Client: A tyrosine on one strand stands out among the mostly smaller residues of this site. The target is a fascin domain-containing protein from Pleosporales: MAPPPEGSQFYQLQTKSATAAVSGQWVALKTGSTSYSLAAQQAAATKFFVNKYTPTGTFAVYNADDTRQLALQGPNGILLSLVDATNPSTDTIPKGTLMEWATFTLDNNVLFVKDGSTLVNRTFVAVKGSGSDYSVALYDGASTTTSNITPVTINIVKA

The starting design is a helical minibinder of 91 residues: MKEIIEEAKEKLEKLTNYIAYELILILEKAKDIDEIVDKVFIAFKARKEFIKAKYAEKTKDFVDEQKNEEKKLEEAKEILKEIIELLKKEQ

The two are predicted to dock like this:
């Protein structure tokens, strides 16, 4: 487990939305969870560092050290949740799920994805859970879902 | 036409990868076989180009991952070839 190189720039992820309940919220990881959720306080937000993968023009996004990556995971591609993945590889993708990592883009201080998909209306969404809890997912922009989703933009904030 | 498409979707669902998911969406939403052929071609081209770029730096770990992704892409391609041939016979 290698710590970030000395002098690494850290980033936090903040939502923006027309819906006030999910705007200005911070992407955080609750103790014991592998799914990212929204927190009201910046102090709770996960600090990420990044490494560019030049051939695709994408970034690996690391939580804490280089073994823990921000990843997208879901059962069918309609909603791919932001998750904390330990040493992800093609051989360790849970059966019956889609998973990808190191496909993030940071252009204009906005987090998005570049993964060879031809879907043009994909957007991040806050997904309402129990109580006032929200998780974050990439929505395919094309399928009907019974989940309570609200579009968000994910801004990248230097920490 | 619907029966052929439903069989294709069942086969694609077993692949559990992102190209198979996009192909299922194409099959569900296309209005005719011409649209299927056009959108399938675009989807395979985009995915093949992404895989090529992703694994441009050949490490041992990347070689194994590239082979697995290329295998899944070929499996999806064979399913679509069969389905397109069957749909053309219905015309």
């Amino acid at each position: 487990m290698a710590p970030p190189p000395e002098g690494s720039q850290f980033y936090q992820l903040q939502t923006k939305s027309a819906t006030a309940a999910v705007s200005g919220q911070w992407v955080a990881l609750k103790t014991g969870s592998t799914s990212y959720s929204l927190a009201a306080q910046q102090a709770a937000a996960t600090k990420f560092f990044v490494n560019k993968y030049t051939p695709t023009g994408t970034f690996a996004v690391y939580n804490a050290d280089d073994t823990r990556q921000l990843a997208l995971q879901g059962p069918n591609g309609i909603l791919l949740s932001l998750v904390d993945a330990t040493n992800p590889s093609t051989d360790t993708i849970p059966k019956g799920t889609l998973m990808e990592w190191a496909t993030f883009t940071l252009d204009n201080n906005v987090l998005f994805v570049k993964d060879g998909s031809t879907l043009v209306n994909r957007t991040f969404v806050a997904v309402k859970g129990s109580g006032s809890d929200y998780s974050v997912a990439l929505y395919d922009g094309a399928s009907t879902t019974t989940s309570n989703i609200t579009p968000v933009t994910i801004n990248i904030v230097k920490a | 036409m619907k029966e052929i498409i439903e069989e294709a979707k069942e086969k694609l669902e077993k692949l559990t990868n992102y190209i198979a998911y996009e192909l299922i969406l194409i099959l569900e939403k296309a209005k005719d076989i011409d649209e299927i052929v056009d959108k399938v071609f675009i989807a395979f081209k985009a995915r093949k180009e992404f895989i090529k770029a992703k694994y441009a730096e050949k490490t041992k770990d990347f070689v194994d991952e590239q082979k697995n992704e290329e295998k899944k892409l070929e499996e999806a391609k064979e399913i679509l070839k069969e389905i397109i041939e069957l749909l053309k016979k219905e015309q």

Consultant: All the structures and binding changes here are computed predictions, not experimental observations. The binder meets the target mainly through helices 2 and 3. Each variant is compared with the template, meaning the best design so far, and mutations are always in the binder.

Client: I'm worried that p.Ala46Leu, p.Tyr55Asp and p.Glu69Asp together might wreck predicted binding. In helix 3, Ala46 grazes target Gly116 and Thr118, and Tyr55 grazes target Tyr53 and Thr90. Glu69, in helix 4, just reaches that Thr90.

Consultant: Predicted binding is about unchanged, so the template stays. Leu46 rests against target Thr118, while neither aspartate holds a contact. The changes seem peripheral, though they could offset one another.

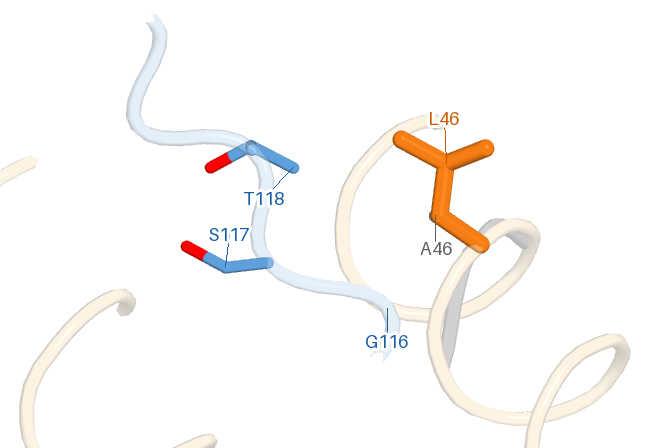
Binder p.Ala46Leu beside target Gly116 and Thr118, with the old side chain gray, the new one orange and target residues blue. Only one of the repeated predictions is pictured each time, with dashes for its possible hydrogen bonds; the text counts only contacts that most of the models share.

Client: Glu22, in helix 2, hydrogen-bonds to target Ser117 and Thr118, including the latter's backbone, and lies against Leu119. Would p.Glu22Arg be expected to strengthen binding?

Consultant: No, it is predicted to weaken greatly. No reliable bound arrangement emerges. This target loop probably wants a hydrogen-bond acceptor, whereas arginine is a longer, positively charged donor.

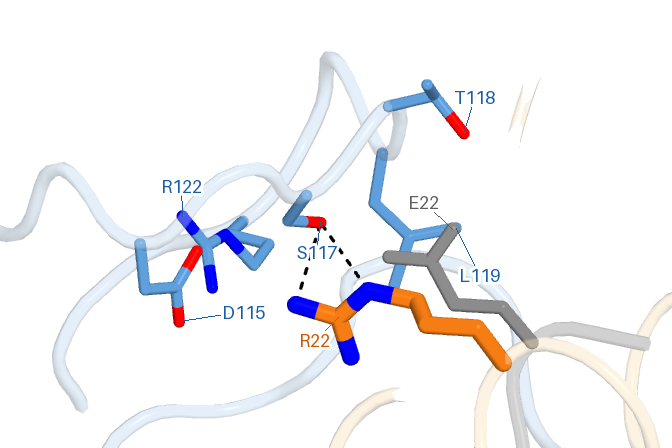
Binder p.Glu22Arg with target Ser117, Thr118, Leu119 and Arg122.

Client: Phe50, in helix 3, sits against target Thr56, Asp115 and Gly116. Is p.Phe50Glu expected to bind less well?

Consultant: Yes, weaker binding is predicted. The binder's placement becomes uncertain, plausibly because a broad ring gives way to a negative charge beside target Asp115.

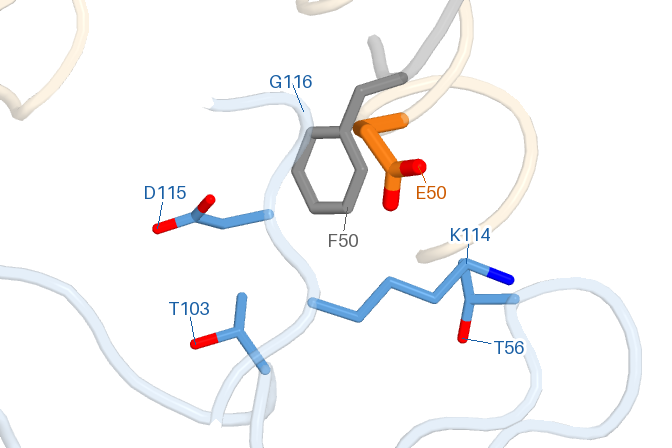
Binder p.Phe50Glu with target Thr56, Asp115 and Gly116.

Client: Tyr21, in helix 2, touches target Gly77 and Ile78 and hydrogen-bonds to Asp140. Is the p.Tyr21His variant modelled as stronger or weaker?

Consultant: Much stronger, by prediction, and it becomes the template. His21 keeps those contacts and adds a hydrogen bond to the backbone of target Gly77, while binder Leu25 gains contact with target Ala142. The smaller ring, with two nitrogens, seems suited to bridging the two target loops.

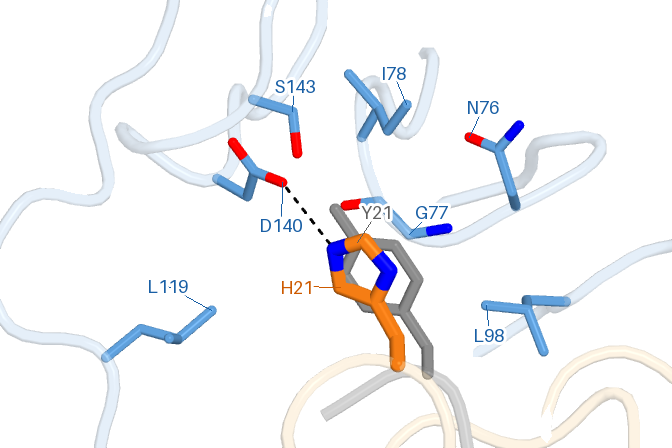
Binder p.Tyr21His with target Gly77, Ile78 and Asp140.

Client: What does p.Leu73Phe do to predicted affinity? Leu73, in helix 4, has no lasting contact with the target.

Consultant: It leaves computed affinity about where it is, and is not kept. Phenylalanine makes no lasting contact either, which probably explains the indifference.

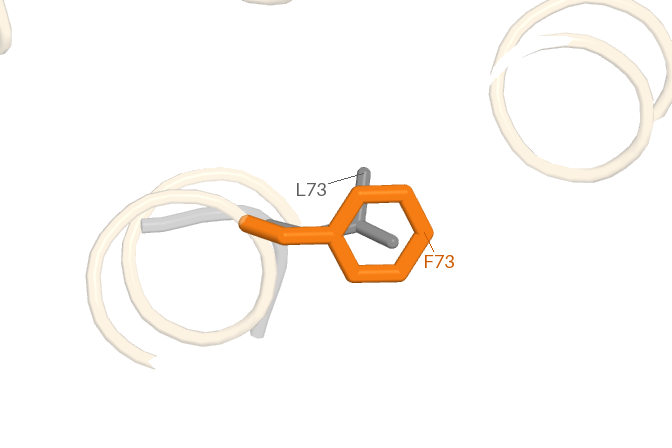
Binder p.Leu73Phe, with no target residue near enough to draw.

Client: Should I worry about combining p.Glu22Asp, p.Leu25Phe and p.Ala46Phe? Glu22 bonds to target Thr118, its helix 2 neighbour Leu25 rests on target Leu119 and Ala142, and Ala46 skims target Gly116 and Thr118.

Consultant: Yes, binding is predicted to worsen sharply. There is no dependable complex to inspect. Aspartate may be too short to reach the loop, and the rings may crowd it, but their effects cannot be separated.

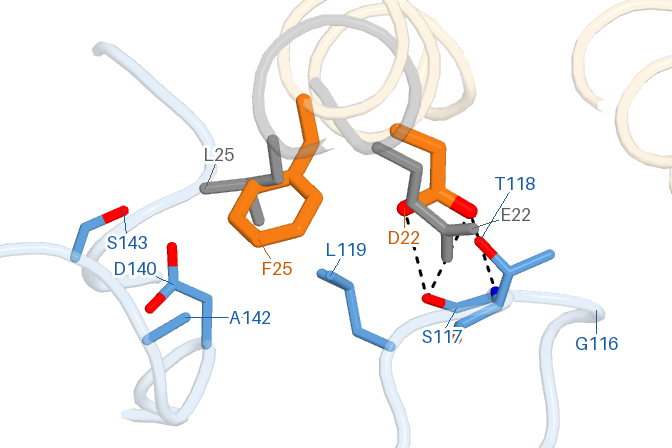
Binder p.Glu22Asp and p.Leu25Phe with target Thr118, Leu119 and Ala142.

Client: If the binder carried p.Glu22Lys and p.Lys54Leu, would computed binding get stronger? Glu22 holds target Thr118, and Lys54, in helix 3, bonds through its backbone to target Tyr53.

Consultant: No, it is expected to be far weaker. The variant cannot be placed with confidence. A positive charge replacing Glu22 is a likely cause, as with arginine, though Leu54 may contribute.

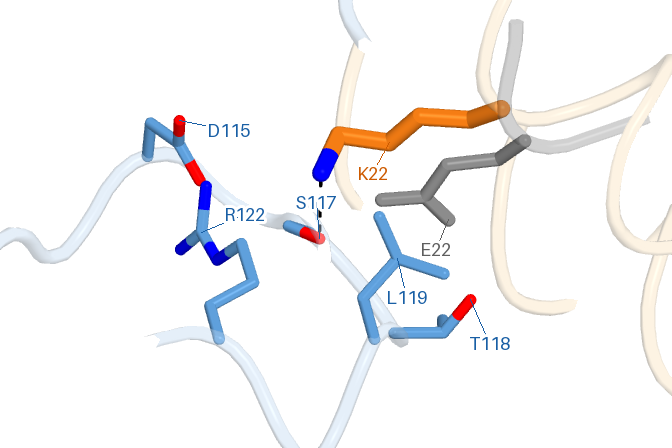
Binder p.Glu22Lys with target Ser117, Thr118 and Arg122.

Client: Asp61, in helix 4, has no steady partner on the target. Would one anticipate a loss from p.Asp61Asn?

Consultant: No, comparable binding is expected, and the template stands. Asn61 gains a hydrogen bond to the backbone of target Ser89, but that may merely replace a bond to water.

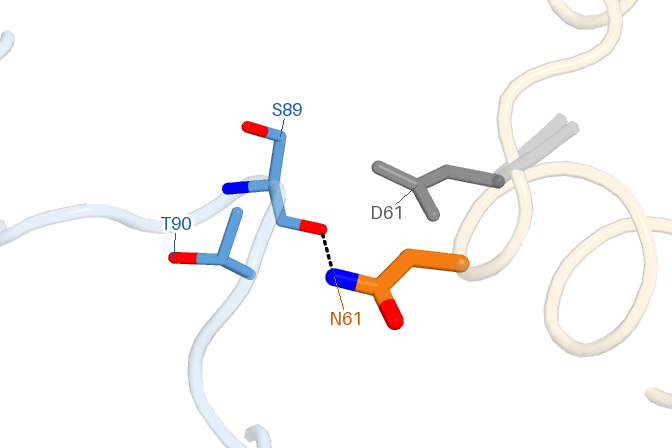
Binder p.Asp61Asn with target Ser89 and Thr90.

Client: Is a variant with p.Tyr18Phe, p.Asp61Asn and p.Phe62Tyr expected to be stronger or weaker? Tyr18, in helix 2, lies against target Leu80 and Ser117. In helix 4, Asp61 has no target partner and Phe62 touches target Tyr53.

Consultant: Stronger in the predictions, and all three enter the template. Phe18 nestles against target Leu80, Leu98, Met99 and Glu100. Asn61 bonds to target Ser89 and touches Thr90, while Tyr62 touches target Ser89 and hydrogen-bonds to Trp101. Binder Thr16 also meets target Thr97. Shedding a hydroxyl may suit Phe18's largely nonpolar patch, but only Asn61 has a result of its own, and that is neutral.

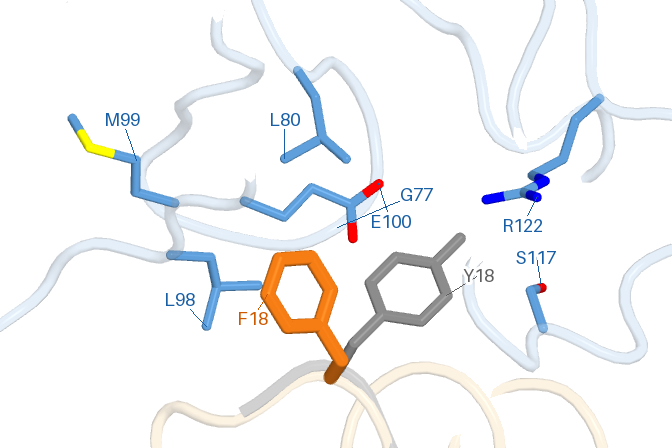
Binder p.Tyr18Phe with target Leu80, Leu98, Met99 and Glu100.

Client: What do p.Ala46Ser and p.Tyr55Leu do to predicted affinity? Ala46 only brushes target Gly116 and Thr118, as Tyr55 does target Tyr53.

Consultant: They reduce modelled affinity. Ser46 bonds to the backbone of target Gly116, Leu55 holds no contact, and binder Tyr62 stops resting on target Ser89. These small shifts do not clearly explain the loss.

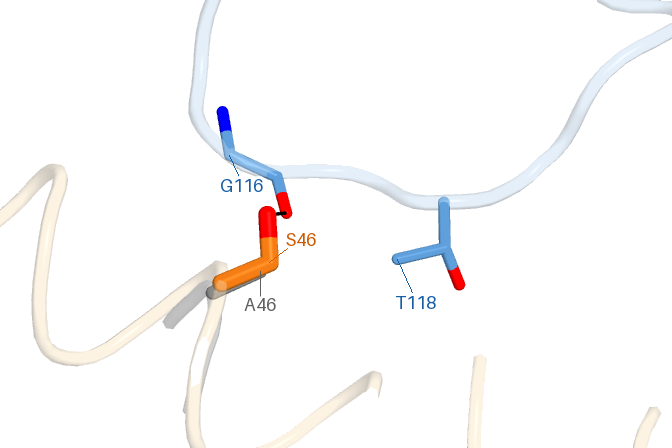
Binder p.Ala46Ser with target Gly116 and Thr118.

Client: I'm worried about p.His21Lys with p.Phe50Tyr. His21 bridges target Gly77 and Asp140, and Phe50 covers target Thr56, Thr103, Asp115 and Gly116. Should I be?

Consultant: Yes, binding is predicted to worsen greatly. Lys21 forms a salt bridge with target Asp140 and bonds to Ser143, but loses Gly77. Tyr50 hydrogen-bonds to target Thr103. The new polar contacts perhaps fail to repay the lost histidine bridge or the burial of a hydroxyl; either mutation could be responsible.

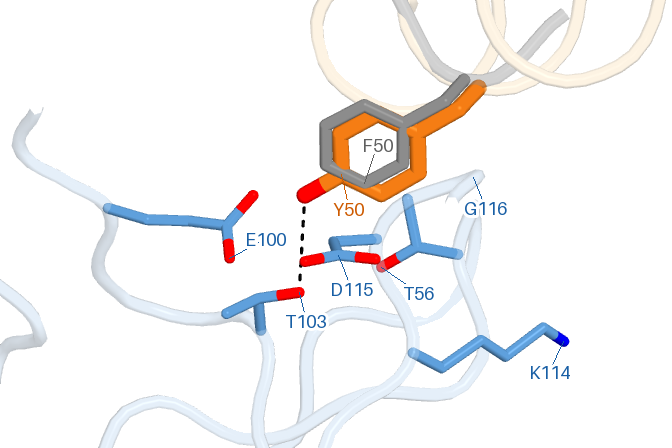
Binder p.Phe50Tyr with target Thr56, Thr103, Asp115 and Gly116.

Client: Would p.Glu22Arg, p.Arg47Tyr and p.Phe50Trp together strengthen modelled binding? Glu22 bonds to target Ser117 and Thr118. Arg47, in helix 3, skims target Asp115 and Gly116, where Phe50 also rests.

Consultant: No, computed binding falls steeply. No trustworthy complex results. Arg22 is already very unfavorable alone, so this says little about the two aromatic replacements.

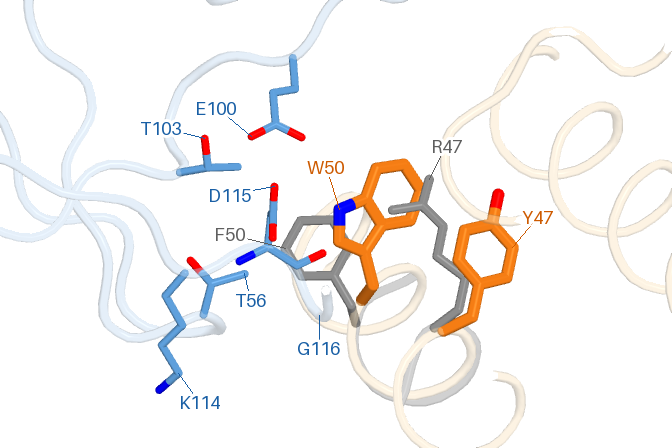
Binder p.Phe50Trp and p.Arg47Tyr, laid onto the template's pose, with target Thr56, Asp115 and Gly116.

Client: Is a variant with p.Tyr55Ile alone expected to bind less well? Tyr55 makes only glancing contact with target Tyr53.

Consultant: Yes, far weaker binding is predicted. Ile55 has no steady contact, and elsewhere binder His21 loses its bond to target Asp140, while new contacts form with target Glu100 and Trp101. Isoleucine branches near the backbone and might disturb helix 3, shifting the binder. That is tentative, and losing the ring seems insufficient, since the earlier Asp55 variant is tolerated.

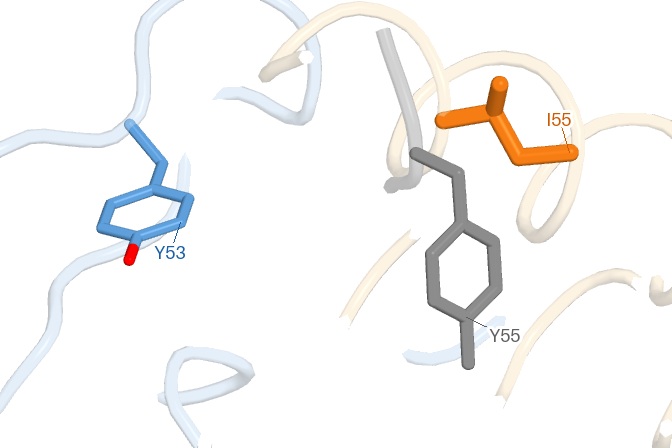
Binder p.Tyr55Ile with target Tyr53.

Client: Is a variant with p.Leu25Asn and p.Glu57Ser predicted to be stronger or weaker? Leu25 leans on target Leu119 and Ala142, and Glu57, in a loop, on target Tyr53.

Consultant: Much weaker, as modelled. Its position on the target is unresolved. Polar asparagine probably suits that nonpolar patch poorly, although Ser57 may share the blame.

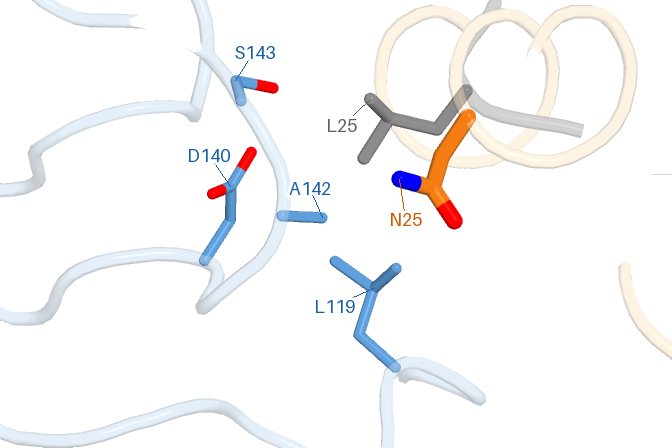
Binder p.Leu25Asn with target Leu119 and Ala142.

Client: What happens to computed affinity with p.His21Lys and p.Phe50Gln? His21 links target Gly77 and Asp140, and Phe50 lies over target Thr56, Thr103, Asp115 and Gly116.

Consultant: Predicted affinity drops a long way, with no convincing bound structure. Swapping both rings for flexible polar chains plausibly loosens both contact helices, though neither mutation is isolated.

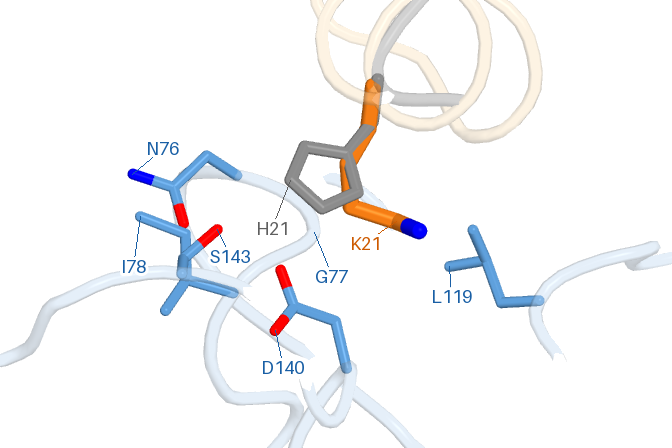
Binder p.His21Lys, laid onto the template's pose, with target Gly77, Ile78 and Asp140.

Client: Should I worry about p.Lys29Arg with p.Ile36Leu? Lys29, in helix 2, just reaches target Ala142, and Ile36, in helix 3, has no steady target contact.

Consultant: No, they are predicted to enhance binding, and both join the template. Arg29 rests on target Ala142 and hydrogen-bonds to its backbone, while Leu36 stays out of contact. The backbones of binder Ala53 and Glu57 gain bonds to target Tyr53, and binder Glu65 bonds to target Thr90. Meanwhile Asn61 lets go of target Ser89 and Thr90, and Tyr62 of that Ser89. Arginine's reach may help, but Leu36 could also adjust how the helices sit.

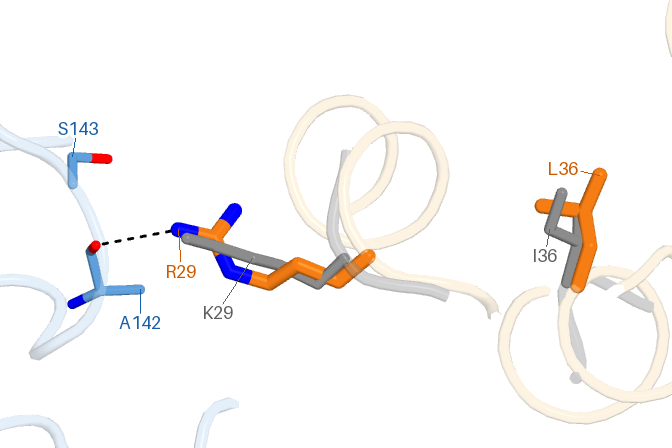
Binder p.Lys29Arg and p.Ile36Leu with target Ala142 and Ser143.

Client: Which design comes out best overall?

Consultant: The one carrying p.Tyr18Phe, p.Tyr21His, p.Lys29Arg, p.Ile36Leu, p.Asp61Asn and p.Phe62Tyr, predicted to bind far better than the start: MKEIIEEAKEKLEKLTNFIAHELILILERAKDIDELVDKVFIAFKARKEFIKAKYAEKTKNYVDEQKNEEKKLEEAKEILKEIIELLKKEQ

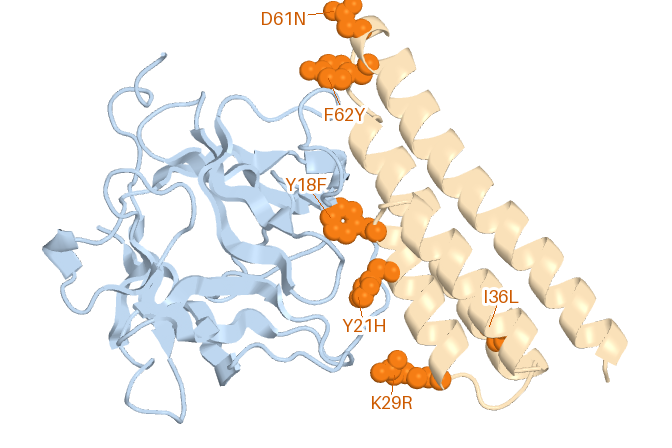
The whole final complex, with the target pale blue, the binder pale orange and side chains that differ from the start as orange spheres.

Client: So what does this target want from a binder?

Consultant: On binder helix 2, the predictions favor a compact histidine at 21, bridging target Gly77 and Asp140, and a glutamate at 22, accepting hydrogen bonds from target Thr118. On helix 3, they favor phenylalanine at 50, against target Thr56, Asp115 and Gly116. Single mutations support each of these.

Combined mutations suggest phenylalanine at 18 for the patch around target Leu80 and Leu98, leucine at 25 for target Leu119, and arginine at 29 for target Ala142. The target's distinctive Tyr53 is held largely by binder backbone at the end of helix 3 and in the following loop, so shape probably matters there.

The predictions argue against positive charge at binder position 22, glutamate at 50 and isoleucine at 55, and less directly against lysine at 21 or a polar residue at 25. An extra hydrogen bond alone is no assurance of better predicted binding.